# Fitting a nanobody to a greasy strand with acidic edges

Some protein surfaces ask for two kinds of chemistry at once. The target here is the LtfC/p132/Gp6 beta-sandwich domain-containing protein, or possibly one domain of it. The site combines an exposed strand, part greasy and part bare backbone, with loops carrying acidic side chains and prolines, and a small helical patch made mostly of alanine. A binder has to cover the greasy parts without burying polar groups that find no partner, and it has to answer the negative charge at the edges.

The binder is a nanobody, a single antibody domain that makes contact mainly through three loops, CDR1, CDR2 and CDR3. The structures are computed models, and whether a change strengthens or weakens binding is likewise a prediction that no experiment has confirmed.

Target sequence: MTATWRKQEPDVIPLTLWAGEDFVRELVFDGLVGGIPADSTITLKLFDGTGPDAAEIGSWPASIVGTDVKWSVDHAVADAIPTPGGYRLMMTVPNPGTPSNPTVERCLALGKLVRK

Starting nanobody: QVQLQESGGGLVQPGGSLRLSCAASGSISKIFIMGWYRQAPGKQREQVATITSNGRAKYADSVKGRFTISRDNAKNTVYLQMNSLKPEDTAVYYCNAIYETIGGYTENSWGQGTQVTVSS

This is the structural model for those sequences.
């Protein structure tokens, strides 16, 4: 007998903060049924490490307009985030009809947070 | 808007102790990191100590073993216990916080500073 768990794994890639620059980034949703469900959120959560006990040190929600997912964070804020650290790109999607689990949360990407 | 209020600075003899406090107030969802920085005349501002919400502290090498940072999350307050003070610790000490606003954004705020003078 064979049973497998089906899950899309998050991308594992580093995220670089460039000293003195605003953090301006865009998430490209491509290749599949296109929409971001209404009332979804997409947030870069920043941590002081990559392990499960790392403390959250920042939370940068994206601006979502249709399928456009963008960040614009002032360099004074971005420069204050300590590095090296970690991040998780977290999406929440409303889960109506399920009072015990009213949103579904999914990690889209994670990795090391570095500064150059 | 978030305001940081430092207190506890002053004049102290070498070998003495001071305890700095910094309270954050305003529209805050949570505070990610609090810390202390200092600037002596003619020098650049330098990090002294930082502490995360789960109590993980980092210290500048020049203060390790002499200074202790602590945090009261319920009061949004950070403390710096400064022992065995030396003349080279003389500076204006600034509180810094990285926090989440009620709107969900991450912001960075500085206090106005408190003078610490170590002199015989």
């Amino acid at each position: 007998m064979t049973a497998t768990w089906r899950k899309q794994e998050p991308d594992v890639i580093p995220l670089t903060l460039w000293a003195g620059e605003d953090f301006v980034r865009e998430l490209v949703f491509d290749g599949l049924v296109g929409g971001i469900p209404a009332d979804s959120t997409i947030t870069l959560k920043l941590f002081d490490g990559t392990g499960p006990d790392a403390a959250e040190i920042g939370s940068w929600p994206a601006s979502i307009v249709g399928t456009d997912v963008k960040w614009s964070v002032d360099h004074a804020v971005a420069d204050a985030i300590p590095t090296p650290g970690g991040y998780r790109l977290m999406m929440t999607v409303p889960n109506p009809g399920t009072p015990s689990n009213p949103t579904v949360e999914r990690c889209l990407a994670l990795g090391k947070l570095v500064r150059k | 808007q978030v305001q940081l209020q430092e207190s506890g600075g002053g004049l102290v003899q070498p070998g003495g102790s001071l305890r700095l406090s910094c309270a954050a107030s305003g529209s805050i969802s949570k505070i990610f990191i609090m810390g202390w920085y200092r600037q002596a005349p003619g020098k650049q501002r330098e990090q002294v100590a930082t502490i995360t919400s789960n109590g993980r502290a980092k210290y500048a090498d020049s203060v390790k073993g002499r200074f202790t940072i602590s945090r009261d999350n319920a009061k949004n307050t950070v403390y710096l216990q400064m022992n065995s003070l030396k003349p080279e610790d003389t500076a204006v000490y600034y509180c810094n916080a990285i926090y989440e606003t009620i709107g969900g954004y991450t912001e960075n705020s500085w206090g106005q500073g408190t003078q610490v003078t170590v002199s015989s």

Numbering runs sequentially along each chain, so it differs from standard antibody schemes.

In the starting model, the nanobody's Phe32 and Ile33 in CDR1 cover the target strand around Ile57. Lys30 in CDR1 forms a salt bridge with target Glu56, and Arg56 in CDR2 forms one with target Asp48. CDR3 reaches the strand at Ser59 and Pro61 and the helical patch at Val77 and Ala80. Each mutant below is compared with the parent, meaning the best design so far.

1. The first mutation is F32Y, in CDR1. The parent's Phe32 packs against target Glu56, Ile57, Gly58 and Ser59. This mutant is predicted to bind more weakly, so the parent stays. The model does not settle on a position for Tyr32. Tyrosine is phenylalanine plus a hydroxyl, and that added polarity may sit poorly beside a greasy residue such as Ile57.

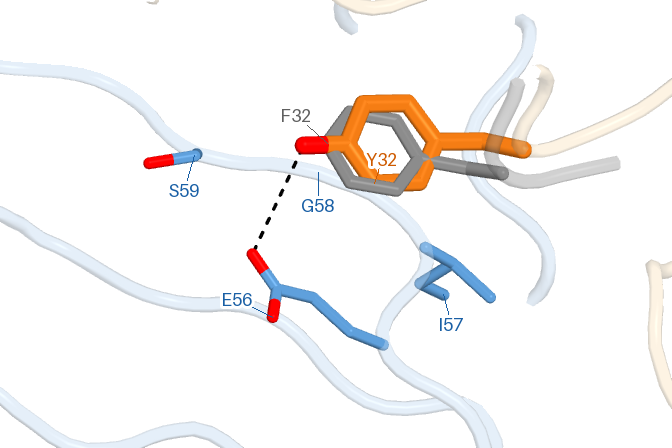
F32Y in CDR1, with target residues Glu56, Ile57, Gly58 and Ser59. Here and below, any dashes link polar atoms that lie close in one sampled model; the discussion ignores those that don't recur across predictions.

2. F32S replaces the same aromatic ring, with its contacts to Glu56, Ile57, Gly58 and Ser59, with a very small polar side chain. The model expects the change to hurt, and the parent is kept. Ser32 has no reliable placement. Serine probably offers too little greasy surface to replace what the ring covered.

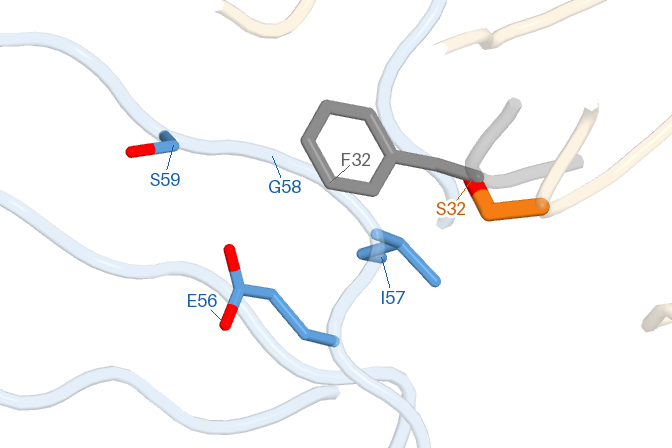
F32S in CDR1, with target residues Glu56, Ile57, Gly58 and Ser59.

3. Y105W moves to CDR3, where the parent's Tyr105 packs on target Pro61. It exchanges one aromatic side chain for a larger one. Predicted binding is about the same, and the parent does not change. Trp105 makes no steady contact with the target in the model, so extra aromatic bulk seems to gain nothing here.

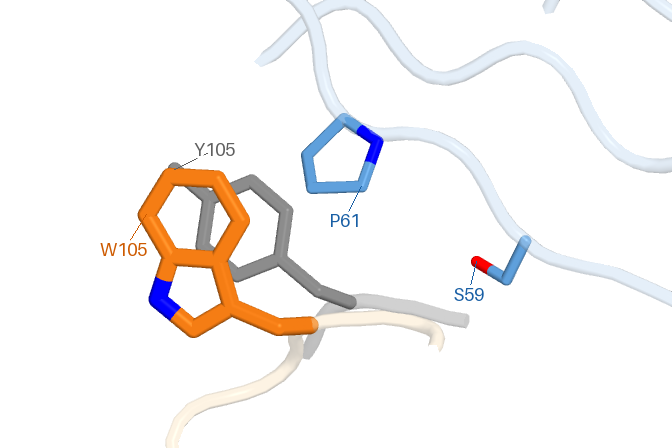
Y105W in CDR3, with target residues Ser59 and Pro61.

4. F32R/R56Y changes two loops together. Phe32 covers the strand from Glu56 to Ser59, while Arg56 in CDR2 packs on target Asp48 and forms a salt bridge with it. The double mutant is less likely to bind, by the model, and is dropped. Neither new side chain is placed with confidence. The pair removes both an aromatic contact and a charge pairing, and either loss could matter; this mutant cannot separate them.

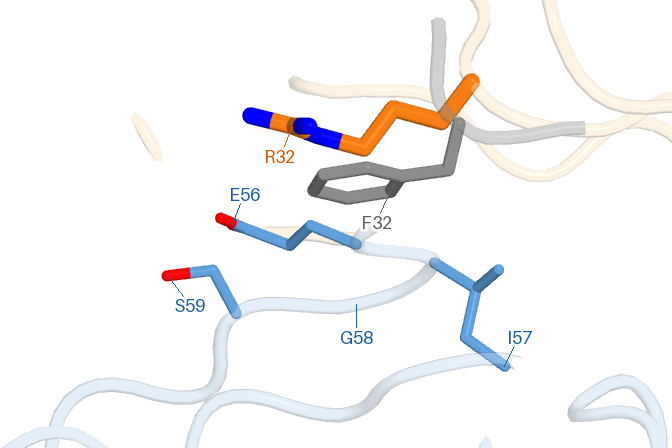
F32R in CDR1, with target residues Glu56, Ile57, Gly58 and Ser59.

5. F32H/R56E alters the same two positions, again replacing the ring over Glu56 to Ser59 and the arginine paired with Asp48. It is predicted to bind worse than the parent, which remains in place. Neither His32 nor Glu56 of the binder gets a dependable position. At position 56 the mutation puts a negative charge where a positive one faced the target's Asp48, a likely source of repulsion, though the share owed to each mutation is unknown.

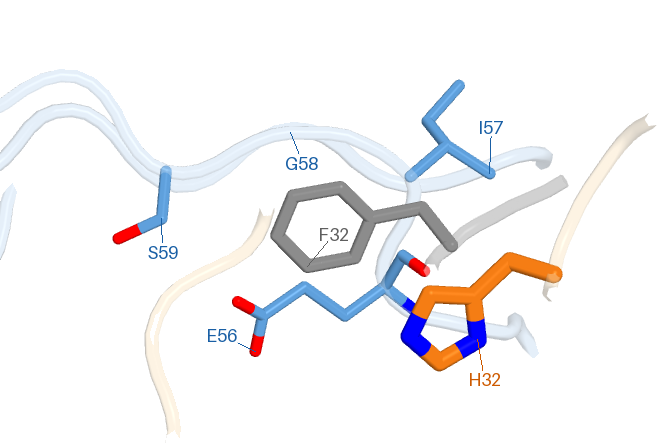
F32H in CDR1, with target residues Glu56, Ile57, Gly58 and Ser59.

6. I33V/I98L makes two conservative changes among greasy side chains. The parent's Ile33, in CDR1, packs on target Ile57 and Pro82; its Ile98, in CDR3, packs on Ala80. This mutant is predicted to bind more tightly and becomes the new parent. Val33 keeps both of its predecessor's contacts, and Leu98 touches Ile81 as well as Ala80. In CDR2, Thr52 now hydrogen-bonds to Asp48 and packs on Ile57, and Arg56 hydrogen-bonds to the backbone of Asp48. A slightly different greasy fit may let the neighboring loop settle closer, but the two mutations came together and neither can take the credit.

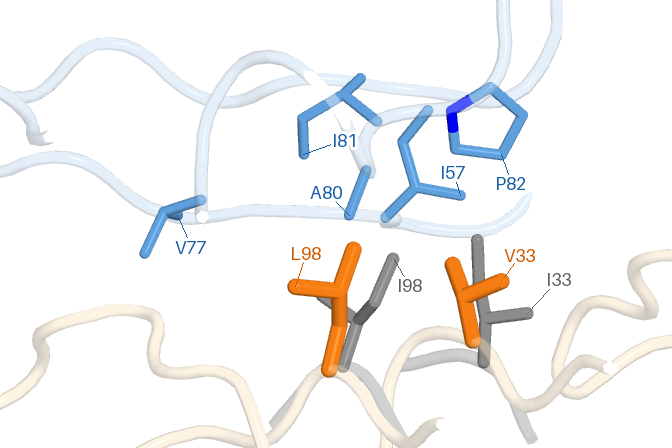
I33V in CDR1 and I98L in CDR3, with target residues Ile57, Val77, Ala80, Ile81 and Pro82.

7. F32I returns to CDR1 in the new parent, where Phe32 packs on Glu56, Ile57 and Gly58. Isoleucine is greasy but branched, with no ring. The mutant is predicted to bind much more weakly, and the parent holds. Ile32 has no confident placement. Greasiness alone does not seem to be enough at this position; the aromatic ring itself appears to count.

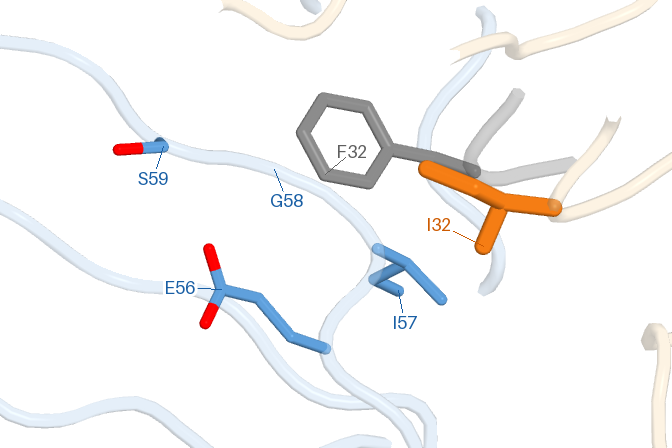
F32I in CDR1, with target residues Glu56, Ile57, Gly58 and Ser59.

8. F32Y is now tried in the parent carrying Val33 and Leu98. As before, it adds a hydroxyl to a ring that lies against Glu56, Ile57 and Gly58. By the model, this mutant is far less likely to bind, and it is not carried forward. Tyr32 again lacks a settled position. The added polarity remains a reasonable suspect, now against a second background.

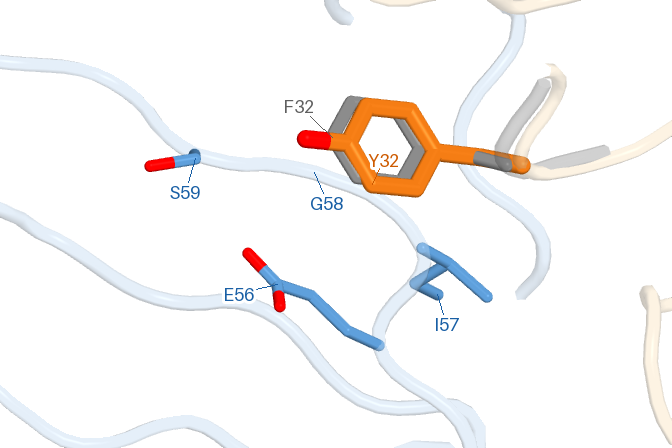
F32Y in the parent with Val33 and Leu98, with target residues Glu56, Ile57, Gly58 and Ser59.

9. F32Y/K58L pairs that tyrosine with a change in CDR2. The parent's Phe32 touches Glu56, Ile57 and Gly58, and its Lys58 side chain hydrogen-bonds to the backbone of target Thr83 and Pro84. The double mutant is expected to hurt binding, so the parent stays. Tyr32 keeps all three of the old contacts here, while Leu58 packs on Pro82. Leucine cannot form the hydrogen bonds lysine made, which may contribute, but the effect cannot be divided between the two mutations.

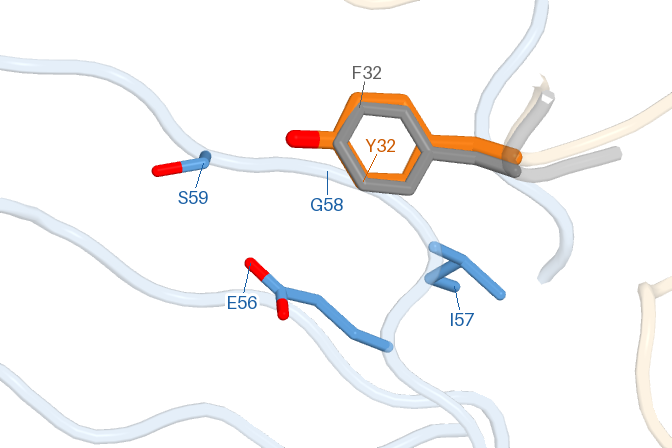
F32Y from the F32Y/K58L mutant, with target residues Glu56, Ile57, Gly58 and Ser59.

10. N108M lies late in CDR3, where the parent's Asn108 side chain hydrogen-bonds to the backbone of target Ala76. Methionine gives up that polar contact for a long, greasy side chain. The model predicts better binding, and this mutant is the new parent. Met108 packs on Ala76, a sensible match for a patch rich in alanine. Elsewhere, Asn54 gains a hydrogen bond to Asp48, and the backbone of Gly104 gains one to Ser59. One feature looks unfavorable: the binder's Glu100 now sits near the target's Glu56, and the two carry like charges.

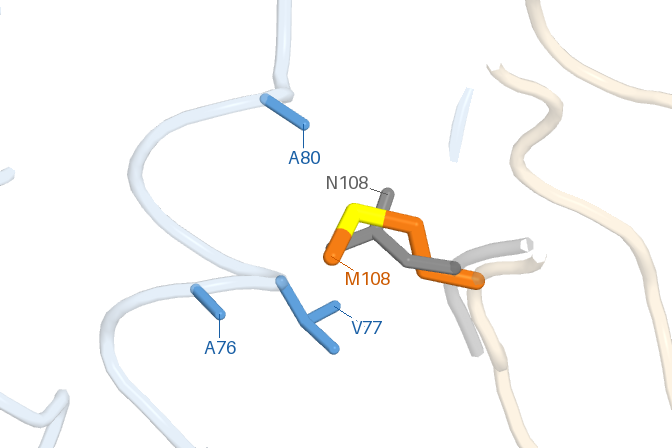
N108M in CDR3, with target residues Ala76, Val77 and Ala80.

11. F32L tries another greasy side chain without a ring in place of Phe32, which packs on Glu56, Ile57 and Gly58. It is predicted to bind worse than the parent and is set aside. Leu32 still touches the same three residues, and Thr106 gains a contact with Gly58, but Asn54 loses its hydrogen bond to Asp48. Since the list of contacts at position 32 is unchanged, the loss may reflect how well an aromatic ring fills this spot.

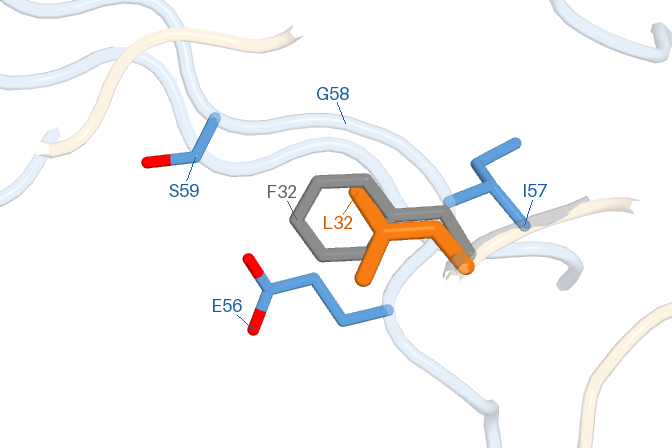
F32L in CDR1, with target residues Glu56, Ile57, Gly58 and Ser59.

12. V33I puts the original isoleucine back at position 33 while Leu98 stays. The parent's Val33 packs on Ile57 and Pro82. This mutant is predicted to bind more weakly, leaving the parent as it was. Ile33 makes the same two contacts, but Leu98 no longer touches Ile81, and Arg56 trades its hydrogen bond to the backbone of Asp48 for a salt bridge with that residue. The extra carbon may be slightly too much bulk for this spot.

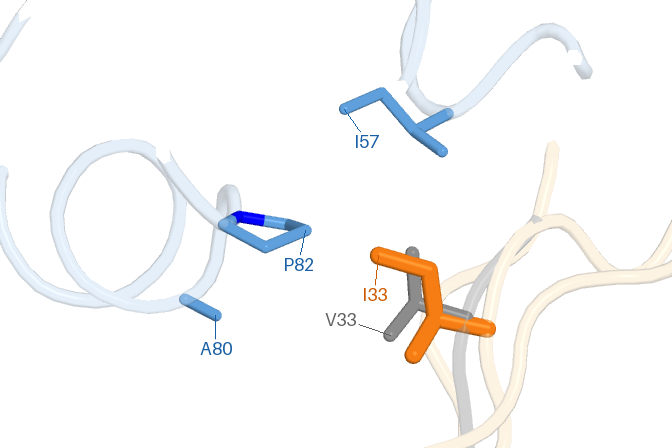
V33I in CDR1, with target residues Ile57, Ala80 and Pro82.

13. V33M tests a longer, more flexible greasy side chain in place of Val33 and its contacts with Ile57 and Pro82. The model expects it to hurt badly, and the parent is retained. Met33 keeps Pro82 but loses Ile57, and Thr52 loses its contacts with both Asp48 and Ile57. A new salt bridge from Arg56 to Asp48 and a hydrogen bond from Glu100 to Ser59 do not make up for this in the prediction. Methionine's length probably disturbs the packing near Ile57.

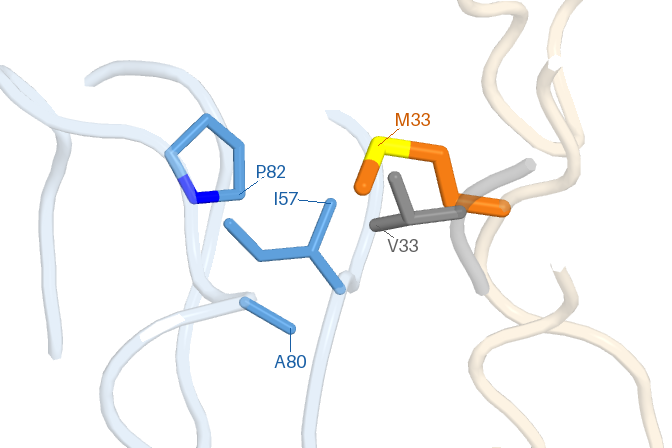
V33M in CDR1, with target residues Ile57, Ala80 and Pro82.

14. T52N is a CDR2 mutation. The parent's Thr52 hydrogen-bonds to Asp48 and packs on both Asp48 and Ile57. The mutant is predicted to bind much worse, and the parent goes on unchanged. Asn52 keeps the hydrogen bond but not the packing. Asn54 also loses its bond to Asp48, and Lys58 its contact with Pro82. Threonine carries a methyl group beside its hydroxyl, so it can serve a greasy and a polar neighbor at once; asparagine is more purely polar.

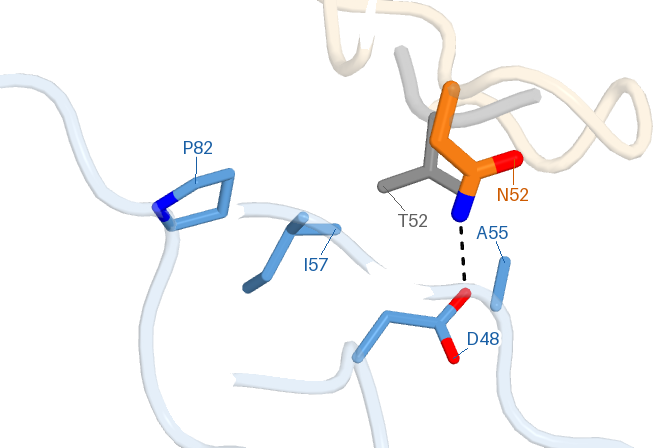
T52N in CDR2, with target residues Asp48, Ala55, Ile57 and Pro82.

15. Y105D swaps the aromatic ring that packs on Pro61 for a small, negatively charged side chain. This mutant is more likely to bind, by the model, and becomes the parent. Asp105 still touches Pro61, Phe32 adds a contact with Ser59, and Asn54 loses its hydrogen bond to Asp48. These modest shifts do not clearly explain the gain. They suggest only that a large ring is not needed here.

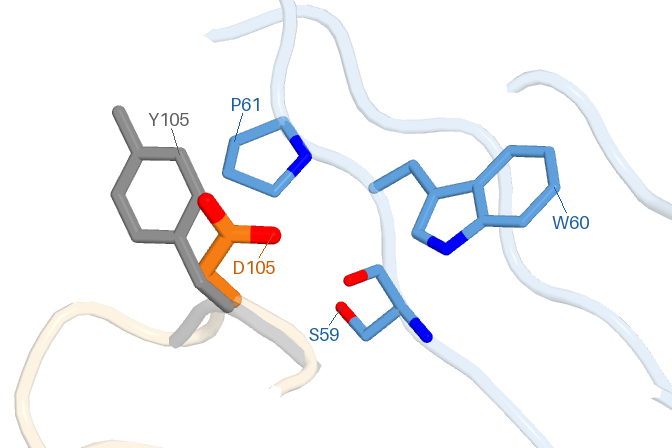
Y105D in CDR3, with target residues Ser59, Trp60 and Pro61.

16. F32N/K58H changes CDR1 and CDR2 together. Phe32 now covers Glu56, Ile57, Gly58 and Ser59, while Lys58 packs on Pro82 and Thr83 and hydrogen-bonds to the backbone of Thr83. The double mutant is predicted to bind far more weakly, so the parent stands. The model places neither Asn32 nor His58 with confidence. Replacing a greasy ring with a polar amide is a plausible cause, but the histidine may contribute too.

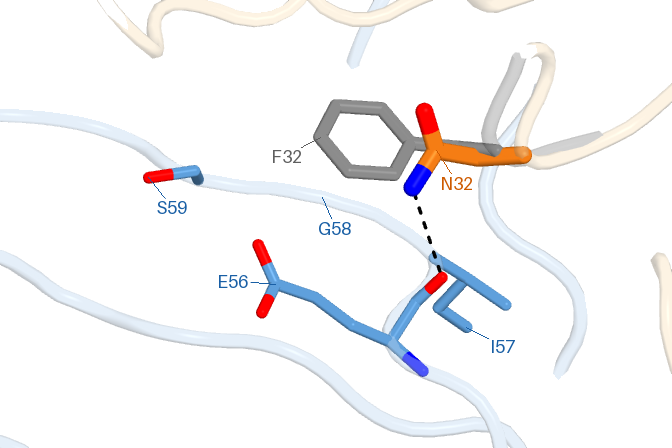
F32N in CDR1, with target residues Glu56, Ile57, Gly58 and Ser59.

17. N96F/G103S makes two changes in CDR3, at positions that only graze the target: Asn96 near Ala80 and Gly103 near Pro61. Predicted binding is essentially unchanged, and the parent is kept. Phe96 now packs on Ala80, as does Met108, while Ser103 still makes only slight contact with Pro61. More greasy contact at this edge does not appear to bring a net gain.

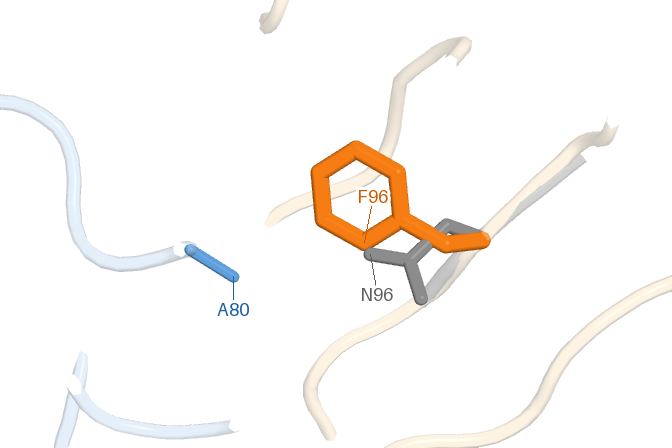
N96F in CDR3, with target residue Ala80.

18. N54S shortens a polar side chain in CDR2. The parent's Asn54 hydrogen-bonds to the backbone of Asp53 and packs on Ala55. The model sees no real difference in binding, and the parent remains. Ser54 hydrogen-bonds to Asp48 instead, so one polar contact appears to stand in for another.

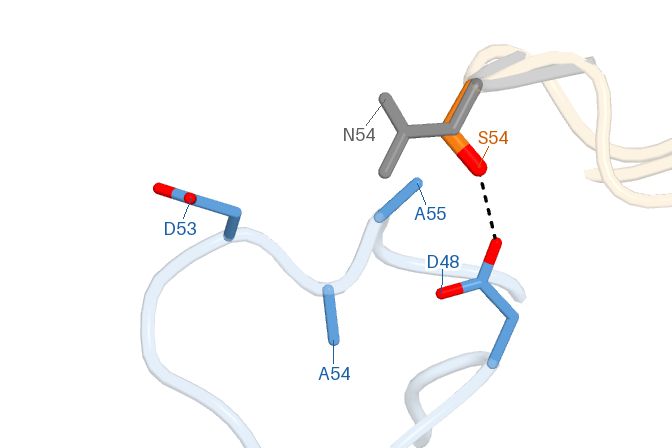
N54S in CDR2, with target residues Asp48, Asp53, Ala54 and Ala55.

The best design is therefore the parent that came out of Y105D. It differs from the starting nanobody by I33V, I98L, Y105D and N108M, and is predicted to bind much more tightly than it.

Final nanobody: QVQLQESGGGLVQPGGSLRLSCAASGSISKIFVMGWYRQAPGKQREQVATITSNGRAKYADSVKGRFTISRDNAKNTVYLQMNSLKPEDTAVYYCNALYETIGGDTEMSWGQGTQVTVSS

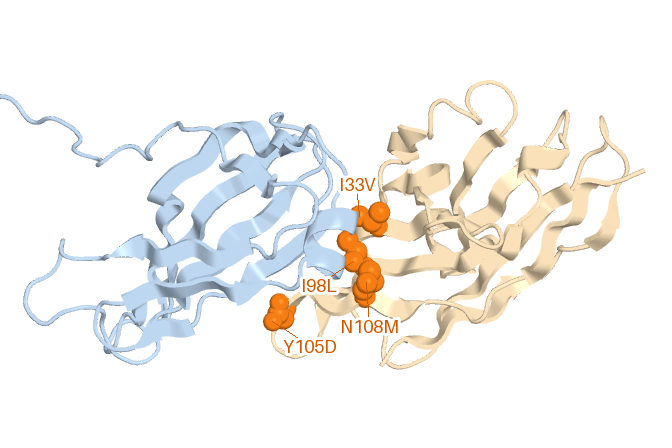
The whole final complex, with the target in pale blue, the nanobody in pale orange, and the side chains that differ from the start as orange spheres.

What does this target want from a binder? Above all, the predictions favor phenylalanine at position 32, against the strand from Glu56 to Ser59. Tyrosine, serine, isoleucine and leucine each score as worse on their own, and arginine, histidine and asparagine do so alongside a second mutation. The site seems to want a ring that is both aromatic and free of polar groups.

Next to it, position 33 favors a compact greasy side chain that reaches Ile57 and Pro82. With Leu98 present, valine is preferred to isoleucine and clearly to methionine. Leu98 suits the patch at Ala80 and Ile81, but it was never tested apart from Val33. At position 108, greasy methionine is favored over asparagine beside Ala76.

The acidic edge calls for polar or positive partners. Thr52 is favored over asparagine, probably because it meets both Asp48 and Ile57. Arg56 and Lys30 pair sensibly with Asp48 and Glu56, and Lys58 reaches the backbone of Thr83. Still, Arg56 and Lys58 were changed only together with Phe32, and Lys30 not at all, so their importance is inferred from contacts. Position 54 accepts asparagine or serine about equally.

Near Pro61, position 105 does not need an aromatic ring: tryptophan brings no gain over tyrosine, and aspartate is favored for reasons the contacts leave open. The predictions advise against polar or ringless side chains at 32, extra length at 33, and giving up the packing of Thr52. General chemistry adds a caution about negative charge close to Asp48 or Glu56, which makes the binder's own Glu100, near Glu56 and never varied, an open question.